# Substitutions in a minibinder against nuclear transport factor 2

The target is nuclear transport factor 2 from Carpediemonas membranifera.

Target sequence: MDELNQVATAFVKYYYEKFDTNRSDLLSLYQPDAMLTFSGDRAQGPEAIMKKLNSLSFRKIAHDIAGLNIQVQPTFNNGMLVVVSGQLIADDDSDHPLMFSQVFTLNNANGQWFILNDVFNLSFV

Starting binder sequence: SKKKRKVVERLMYILDHVEKNGGGNFHILLMLHIAFNAYKDTGDEDFLILIEKIIKLREANQRGDDEEIEKAIEELWEELDYAFKKFEQ

Modelled complex:
Amino acid sequence: MDELNQVATAFVKYYYEKFDTNRSDLLSLYQPDAMLTFSGDRAQGPEAIMKKLNSLSFRKIAHDIAGLNIQVQPTFNNGMLVVVSGQLIADDDSDHPLMFSQVFTLNNANGQWFILNDVFNLSFV
Amino acid sequence: SKKKRKVVERLMYILDHVEKNGGGNFHILLMLHIAFNAYKDTGDEDFLILIEKIIKLREANQRGDDEEIEKAIEELWEELDYAFKKFEQ
Repeated sequence: MDELNQVATAFVKYYYEKFDTNRSDLLSLYQPDAMLTFSGDRAQGPEAIMKKLNSLSFRKIAHDIAGLNIQVQPTFNNGMLVVVSGQLIADDDSDHPLMFSQVFTLNNANGQWFILNDVFNLSFV
Repeated sequence: SKKKRKVVERLMYILDHVEKNGGGNFHILLMLHIAFNAYKDTGDEDFLILIEKIIKLREANQRGDDEEIEKAIEELWEELDYAFKKFEQ
């Protein structure tokens, strides 16, 4: 259904725009019991998750938002599974983009979408 | 050369960040990415030695052995310092 794809695409674009420019805005997207697995390291709850995301050593990060591959599937309880793959550039090193995949499970509460699970991995060439 | 030295400085920055602020598997993988691309770009075997030391750190981190992690960090710093001085010229 195109509506689900439109919601997932809008969510993903918002997520990476904020991640790259004002990461603290992502705090409110994570539910209280949300879980992050970030390259194998786990954090639970919005505060621990944001501590992990703010501890990255990038001075500058830019996700290639236009080039993302986004796949979405509905889940139980009016949720969705969002699978993202693509590239990002760390510290203006455009000759050596980092390849990544990221999986979100999202839950709808009162017409708003929140993150339950977030799994991020780097892909090596 | 200046390019090789900048790569070493970037690796030193990441390792210093990890020691001061904590880090995990992500930072180790990032260092591996940087060192591998430096070897691919330059052919300089000093980057192969750095890759080897970063792999040892990754293995120690996966086992969760604090003594092995400390030793791997010390060995990585030693090689970074050596490479930095070598590439200054």

Every structure and every change in binding described here is a computer prediction rather than a measurement.

## Round 1: asparagine in place of Asp41

What happens to predicted affinity when the binder has asparagine in place of Asp41? It falls sharply. In the parent, the best design so far, this helix 2 aspartate hydrogen-bonds to the target's His96, while the variant cannot be placed reliably on the target. Asparagine is similar in size but neutral, so the charge may matter. The aspartate stays.

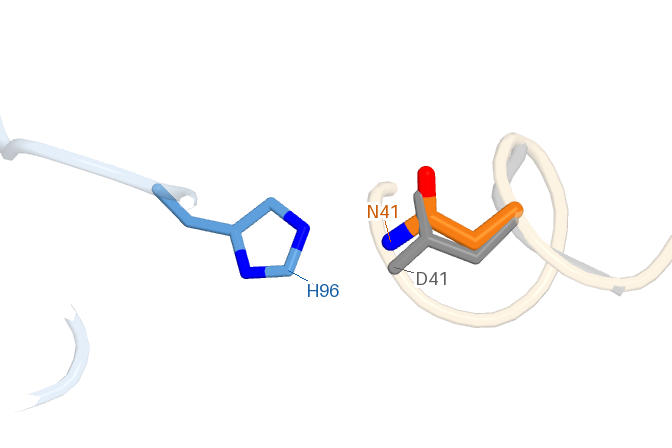
Asparagine (orange) in place of the binder's Asp41 (gray) near the target's His96 (blue), with the variant laid onto the parent's pose. These views use one predicted model apiece and draw its polar contacts as dashes; a bond that most other predictions lack is treated as absent in the text.

## Round 2: proline in place of Gly23, glycine in place of Glu52

Are proline in place of Gly23 and glycine in place of Glu52 favourable or unfavourable for predicted binding? Neither; the pair looks neutral. These binder positions, in a loop and in helix 3, make no lasting target contact before or after. Hydrogen bonds gained by the binder's Arg10 and Asn25 bring no evident benefit, and the parent is retained.

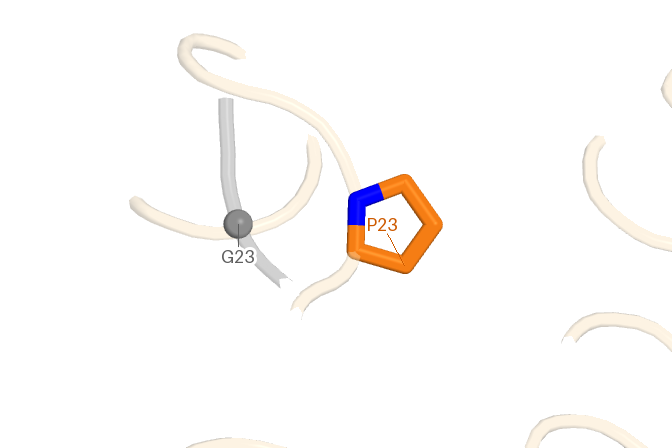
Proline in place of the binder's Gly23, with no target residue close enough to draw.

## Round 3: arginine in place of Tyr13, tyrosine in place of Leu30

Do arginine in place of Tyr13 and tyrosine in place of Leu30 leave predicted binding unchanged? No, it goes up, and this variant becomes the parent.

On helix 2, Leu30 touches the target's Phe58 and Leu98. Tyrosine keeps both, reaches Ala90 and hydrogen-bonds to Asp91. On helix 1, arginine rests against the target's Arg59 as Tyr13 did, though it brings like charges together. The binder's Arg10 also gains a hydrogen bond to the Ala90 backbone. The larger ring at position 30 plausibly helps, but either substitution could contribute.

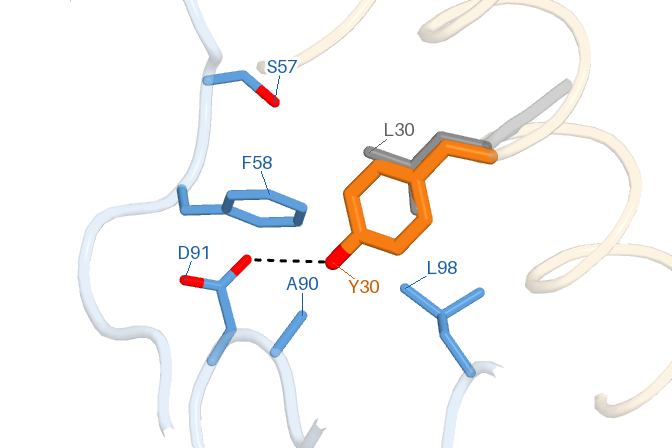
Tyrosine in place of the binder's Leu30, among the target's Phe58, Ala90, Asp91 and Leu98.

## Round 4: glutamine in place of Tyr30

Is glutamine in place of Tyr30 likely to hurt the interaction? Yes, it is predicted to hurt badly. Tyrosine lies against the target's Phe58, Ala90 and Leu98 and bonds to Asp91, whereas the variant has no dependable modelled position. Glutamine can form hydrogen bonds but probably covers this nonpolar patch poorly. Tyrosine stays.

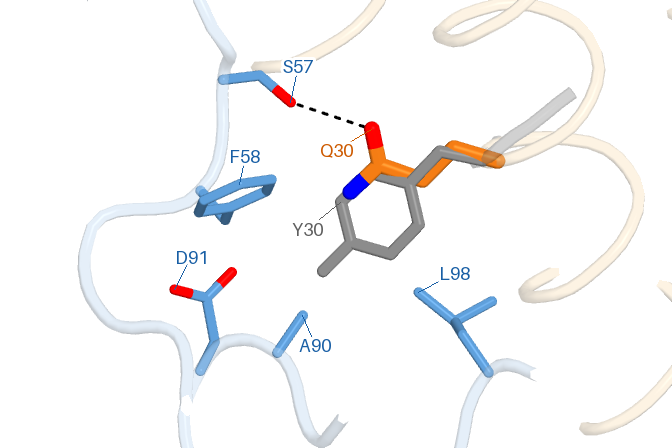
Glutamine in place of the binder's Tyr30, with the target's Phe58, Ala90, Asp91 and Leu98.

## Round 5: tyrosine in place of Leu29

How does predicted affinity respond to tyrosine in place of Leu29? It holds steady. Both side chains at this helix 2 position lean on the target's Phe124, so the ring finds no new partner. The binder's Asn25 adds a contact with the target's Ser39, to little apparent effect. Leucine is kept.

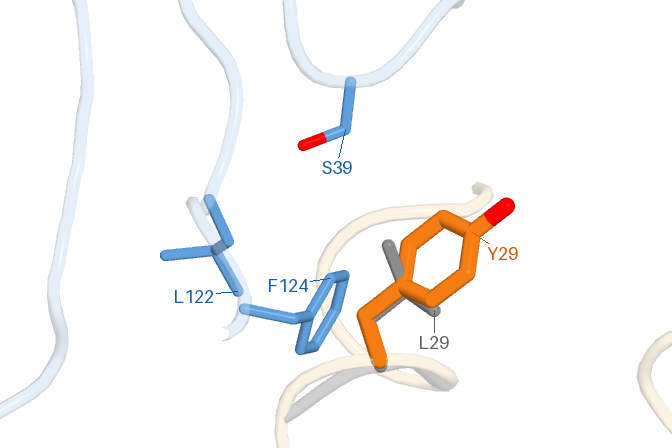
Tyrosine in place of the binder's Leu29, near the target's Ser39, Leu122 and Phe124.

## Round 6: phenylalanine in place of Tyr30

Is phenylalanine in place of Tyr30 favourable or unfavourable? Neither; it is predicted to be about neutral. The ring still meets the target's Phe58, Ala90 and Leu98, but the hydrogen bond to Asp91 goes with the hydroxyl. Taken with the glutamine result, this suggests that the ring matters more than the bond. The parent keeps tyrosine.

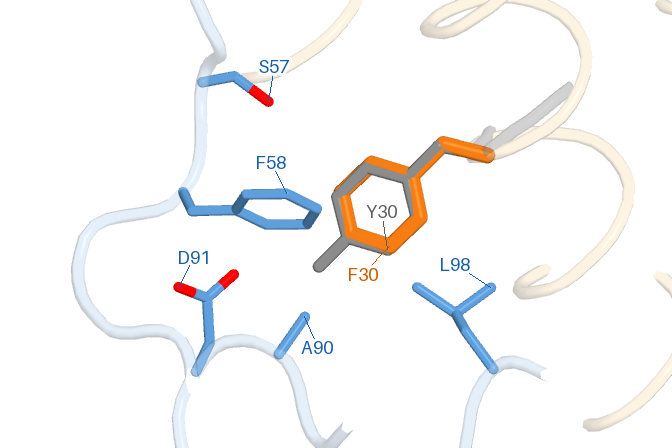
Phenylalanine in place of the binder's Tyr30, beside the target's Phe58, Ala90, Asp91 and Leu98.

## Round 7: asparagine in place of Gly23

Does asparagine in place of Gly23 leave predicted binding unchanged? Yes, essentially. In the current parent, this loop glycine's backbone hydrogen-bonds to the target's Lys52, while asparagine holds no persistent contact. That bond seems dispensable, and the substitution is not carried forward.

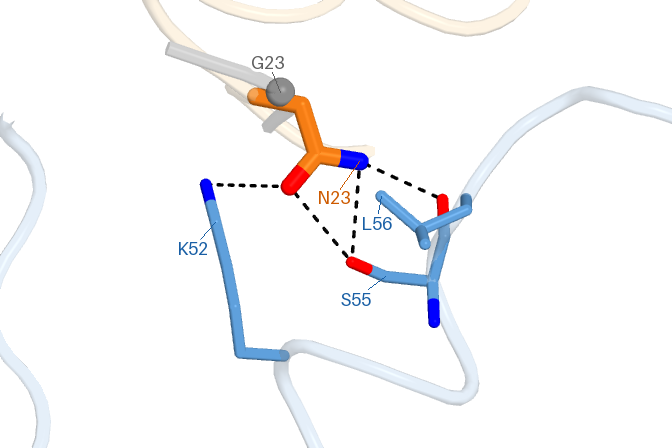
Asparagine in place of the binder's Gly23, near the target's Lys52, Ser55 and Leu56.

## Round 8: valine in place of Arg10, glutamine in place of Arg13

Would valine in place of Arg10 and glutamine in place of Arg13 hurt the interaction? Yes, the predicted loss is large. In the parent, Arg10 forms a salt bridge with the target's Asp93 and a hydrogen bond to the Ala90 backbone, while Arg13 lies along Arg59. Neither replacement stays in touch with the target. Short, uncharged valine cannot serve that acidic loop, which is a likely cause, though the two effects are not separated. Both arginines remain.

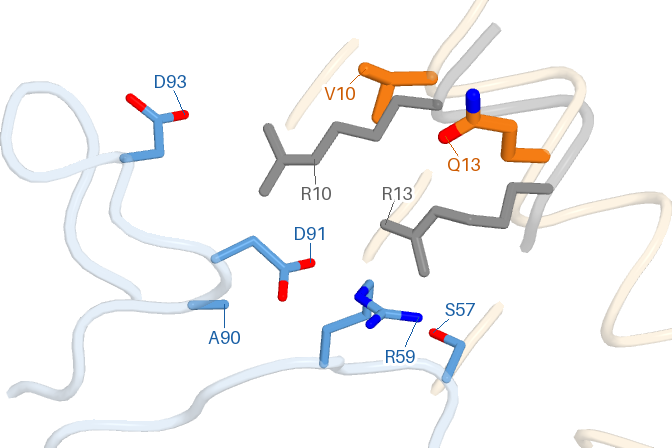
Valine and glutamine in place of the binder's Arg10 and Arg13, with the target's Arg59, Ala90, Asp91 and Asp93.

## Round 9: glutamine in place of Leu29, leucine in place of Tyr30

What becomes of predicted affinity with glutamine in place of Leu29 and leucine in place of Tyr30? It drops steeply. Glutamine still meets the target's Phe124, but with a more polar side chain. Leucine retains Phe58 and Leu98 and gives up Ala90 and Asp91. The binder's Arg10, Asn25 and His27 each lose a contact too. Poorer nonpolar coverage at either position could be responsible, and the parent stands.

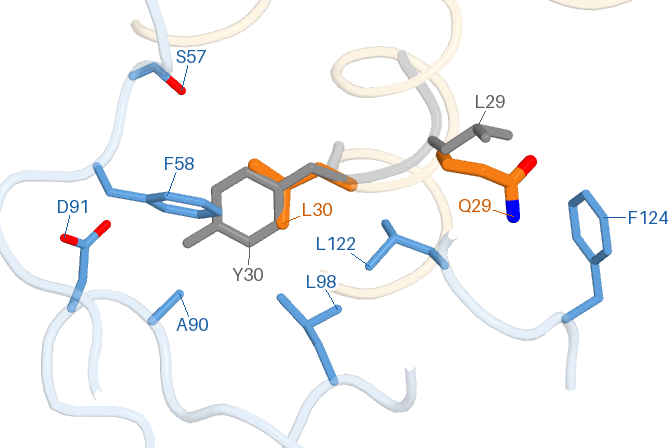
Glutamine and leucine in place of the binder's Leu29 and Tyr30, near the target's Phe58, Ala90, Leu98 and Phe124.

## Round 10: glutamine in place of Asn21, tyrosine in place of Phe26

Are glutamine in place of Asn21 and tyrosine in place of Phe26 favourable or unfavourable for predicted binding? Strongly unfavourable. Position 21, on helix 1, has no regular target partner either way. On helix 2, Phe26 sits among the target's Phe38, Leu56, Phe58, Phe120 and Leu122, and so does tyrosine. The contacts therefore do not explain the loss. Burying a hydroxyl in this oily pocket may be costly, but that is not tested alone. Neither substitution is kept.

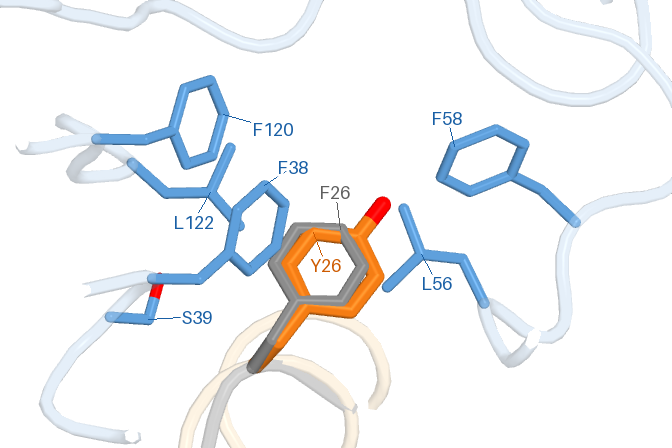
Tyrosine in place of the binder's Phe26, amid the target's Phe38, Leu56, Phe58, Phe120 and Leu122.

## Round 11: aspartate in place of His27

Does predicted binding stay the same with aspartate in place of His27? No, it rises greatly, giving a new parent.

This helix 2 histidine touches the target's Leu56 and Ser57 and hydrogen-bonds to both the backbone and side chain of Ser57. Aspartate lets go of Leu56 but preserves the Ser57 interactions. Elsewhere, the binder's Ile14, His17 and Asn25 gain contacts with the target's Ser57, Leu56 and Ser39, respectively. A compact, charged acceptor may make stronger hydrogen bonds while letting its neighbours settle closer.

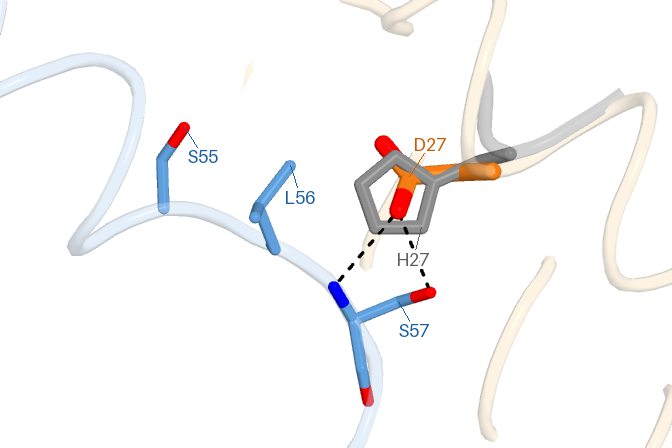
Aspartate in place of the binder's His27, beside the target's Ser55, Leu56 and Ser57.

## Round 12: asparagine in place of Gly24, lysine in place of Phe36

Are asparagine in place of Gly24 and lysine in place of Phe36 likely to hurt the interaction? No, together they are predicted to help, and both enter the parent.

In the binder's loop, Gly24 only grazes the target's Asp41 and Lys52; asparagine also brushes Ser55 and Leu56. On helix 2, Phe36 has no consistent partner, and lysine just reaches the target's Val125. Meanwhile, the binder's Tyr30 loses its contact with Phe58. These small changes do not account for the gain, and neither substitution can be credited alone.

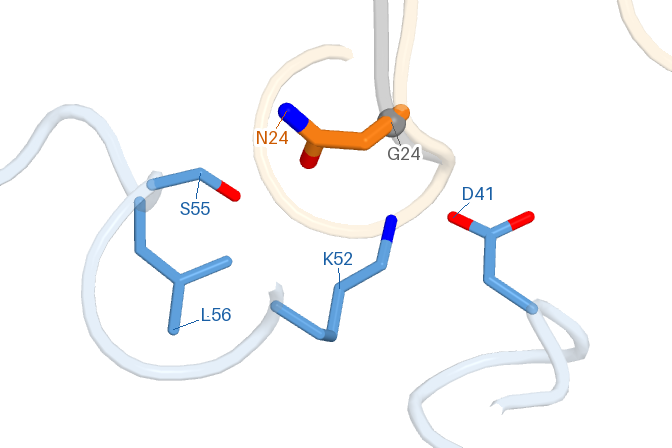
Asparagine in place of the binder's Gly24, near the target's Asp41, Lys52, Ser55 and Leu56.

## Round 13: lysine in place of Asn25, tryptophan in place of Phe26

What happens to predicted affinity with lysine in place of Asn25 and tryptophan in place of Phe26? It holds steady.

On helix 2, Asn25 hydrogen-bonds to the target's Ser39 backbone and Asp41. Lysine loses the Ser39 bond, touches Gly40 and forms a salt bridge with that aspartate, keeping the backbone bond to it. Tryptophan meets all of phenylalanine's pocket partners plus Leu98, and the binder's Asn24 gains hydrogen bonds to Lys52 and Ser55. The pocket seems to accept a larger ring, though gains and losses may cancel. The parent is unchanged.

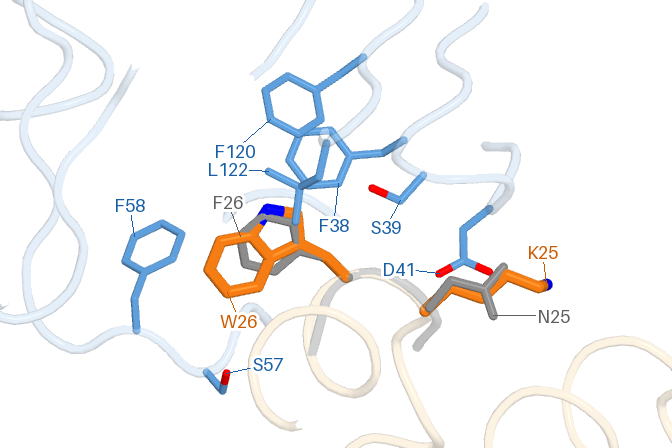
Lysine and tryptophan in place of the binder's Asn25 and Phe26, with the target's Phe38, Ser39, Asp41, Phe58 and Phe120.

## Round 14: isoleucine in place of Arg13, methionine in place of Asp41

Are isoleucine in place of the binder's Arg13 and methionine in place of its Asp41 favourable or unfavourable? The prediction is very unfavourable. The old side chains engage the target's Arg59 and His96, respectively, and neither new one finds a stable partner. The binder's Ile14 and His17 also lose contacts, while Arg10 and Tyr30 gain polar links to the target's Asp91 and Asp93, respectively. Losing the aspartate could suffice, given round 1, but isoleucine may contribute. Both are dropped.

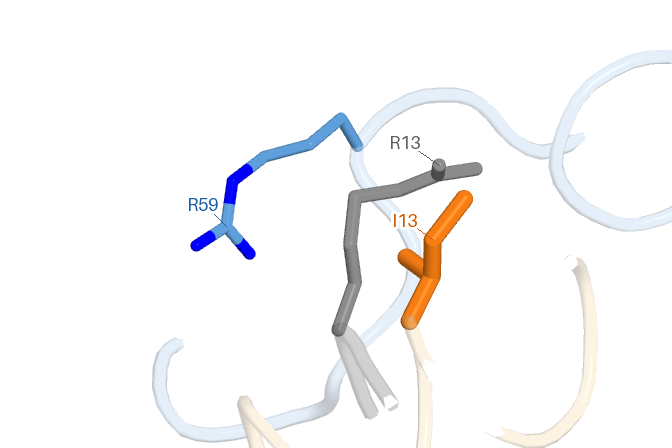
Isoleucine in place of the binder's Arg13, near the target's Arg59.

## Round 15: glutamate in place of His17, histidine in place of Leu32

Do glutamate in place of His17 and histidine in place of Leu32 leave predicted binding unchanged? No, it goes down. On helix 1, His17 hydrogen-bonds to the target's Ser55 backbone and touches Leu56 and Ser57. Glutamate, which normally cannot donate a side-chain hydrogen bond, keeps only Ser57. On helix 2, histidine loses leucine's contact with the target's Val125. New bonds from the binder's Asn21 and Asn24 to Ser55 apparently fail to compensate, and the parent stays.

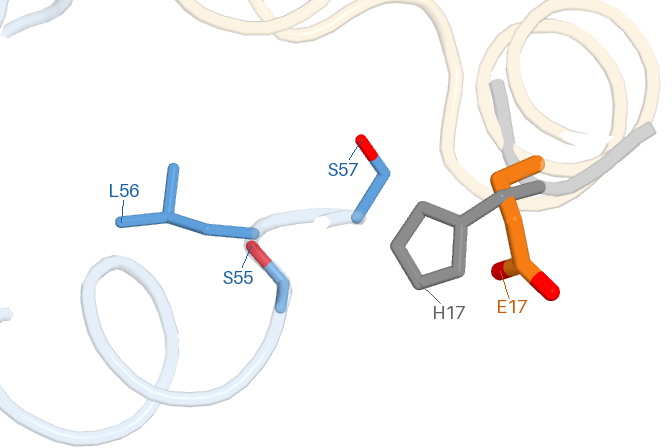
Glutamate in place of the binder's His17, beside the target's Ser55, Leu56 and Ser57.

## Round 16: valine in place of Arg10, isoleucine in place of Phe26

Could valine in place of Arg10 and isoleucine in place of Phe26 hurt the interaction? Yes, they are predicted to weaken it greatly. Valine again forfeits the links to the target's Ala90 and Asp93. Isoleucine keeps phenylalanine's pocket partners and adds Ser39, though it may fill the space less well. The binder's Tyr30 gains contacts with Phe58 and Asp91. The parallel with round 8 points to the lost arginine without isolating it. Neither substitution is adopted.

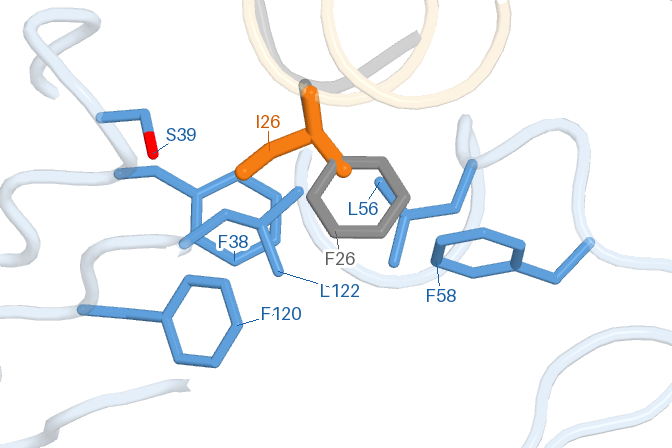
Isoleucine in place of the binder's Phe26, among the target's Phe38, Leu56, Phe58, Phe120 and Leu122.

## What this target wants from a binder

The best design is the one from round 12, carrying Arg13, Asn24, Asp27, Tyr30 and Lys36. Its interface is modelled with confidence, and it is predicted to bind far better than the starting binder.

Final binder sequence: SKKKRKVVERLMRILDHVEKNGGNNFDILYMLHIAKNAYKDTGDEDFLILIEKIIKLREANQRGDDEEIEKAIEELWEELDYAFKKFEQ

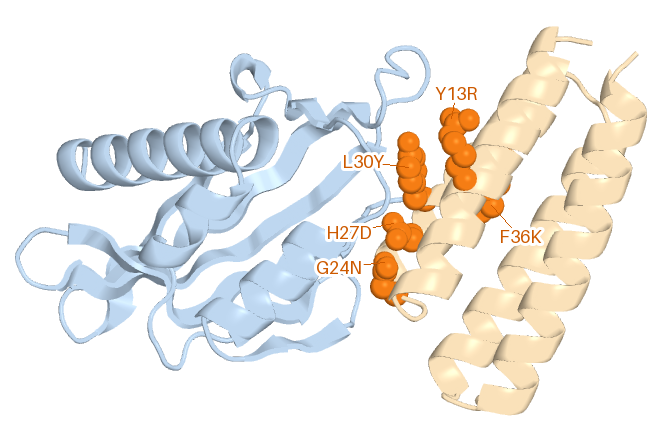
The final complex, with the target pale blue, the binder pale orange and the side chains that differ from the start as orange spheres.

The predictions favor an aromatic core on the binder's helix 2. Phe26 occupies the pocket formed by the target's Phe38, Leu56, Phe58, Phe120 and Leu122, while tyrosine or phenylalanine at position 30 covers Ala90 and Leu98.

Around this core, they favor aspartate at binder position 27 for the target's Ser57, aspartate at 41 for His96 and, on evidence from paired substitutions, arginine at 10 for Asp93 and histidine at 17 for the Ser55 backbone. The binder's Asn25, His33 and leucines at 29 and 32 add supporting contacts.

The clearest things to avoid are glutamine at binder position 30 and loss of the charge at 41. Valine at 10, tyrosine or isoleucine at 26 and shorter neutral side chains at 13 are also suspect, though each appears only alongside another substitution. Extra contacts alone do not reliably improve predicted binding.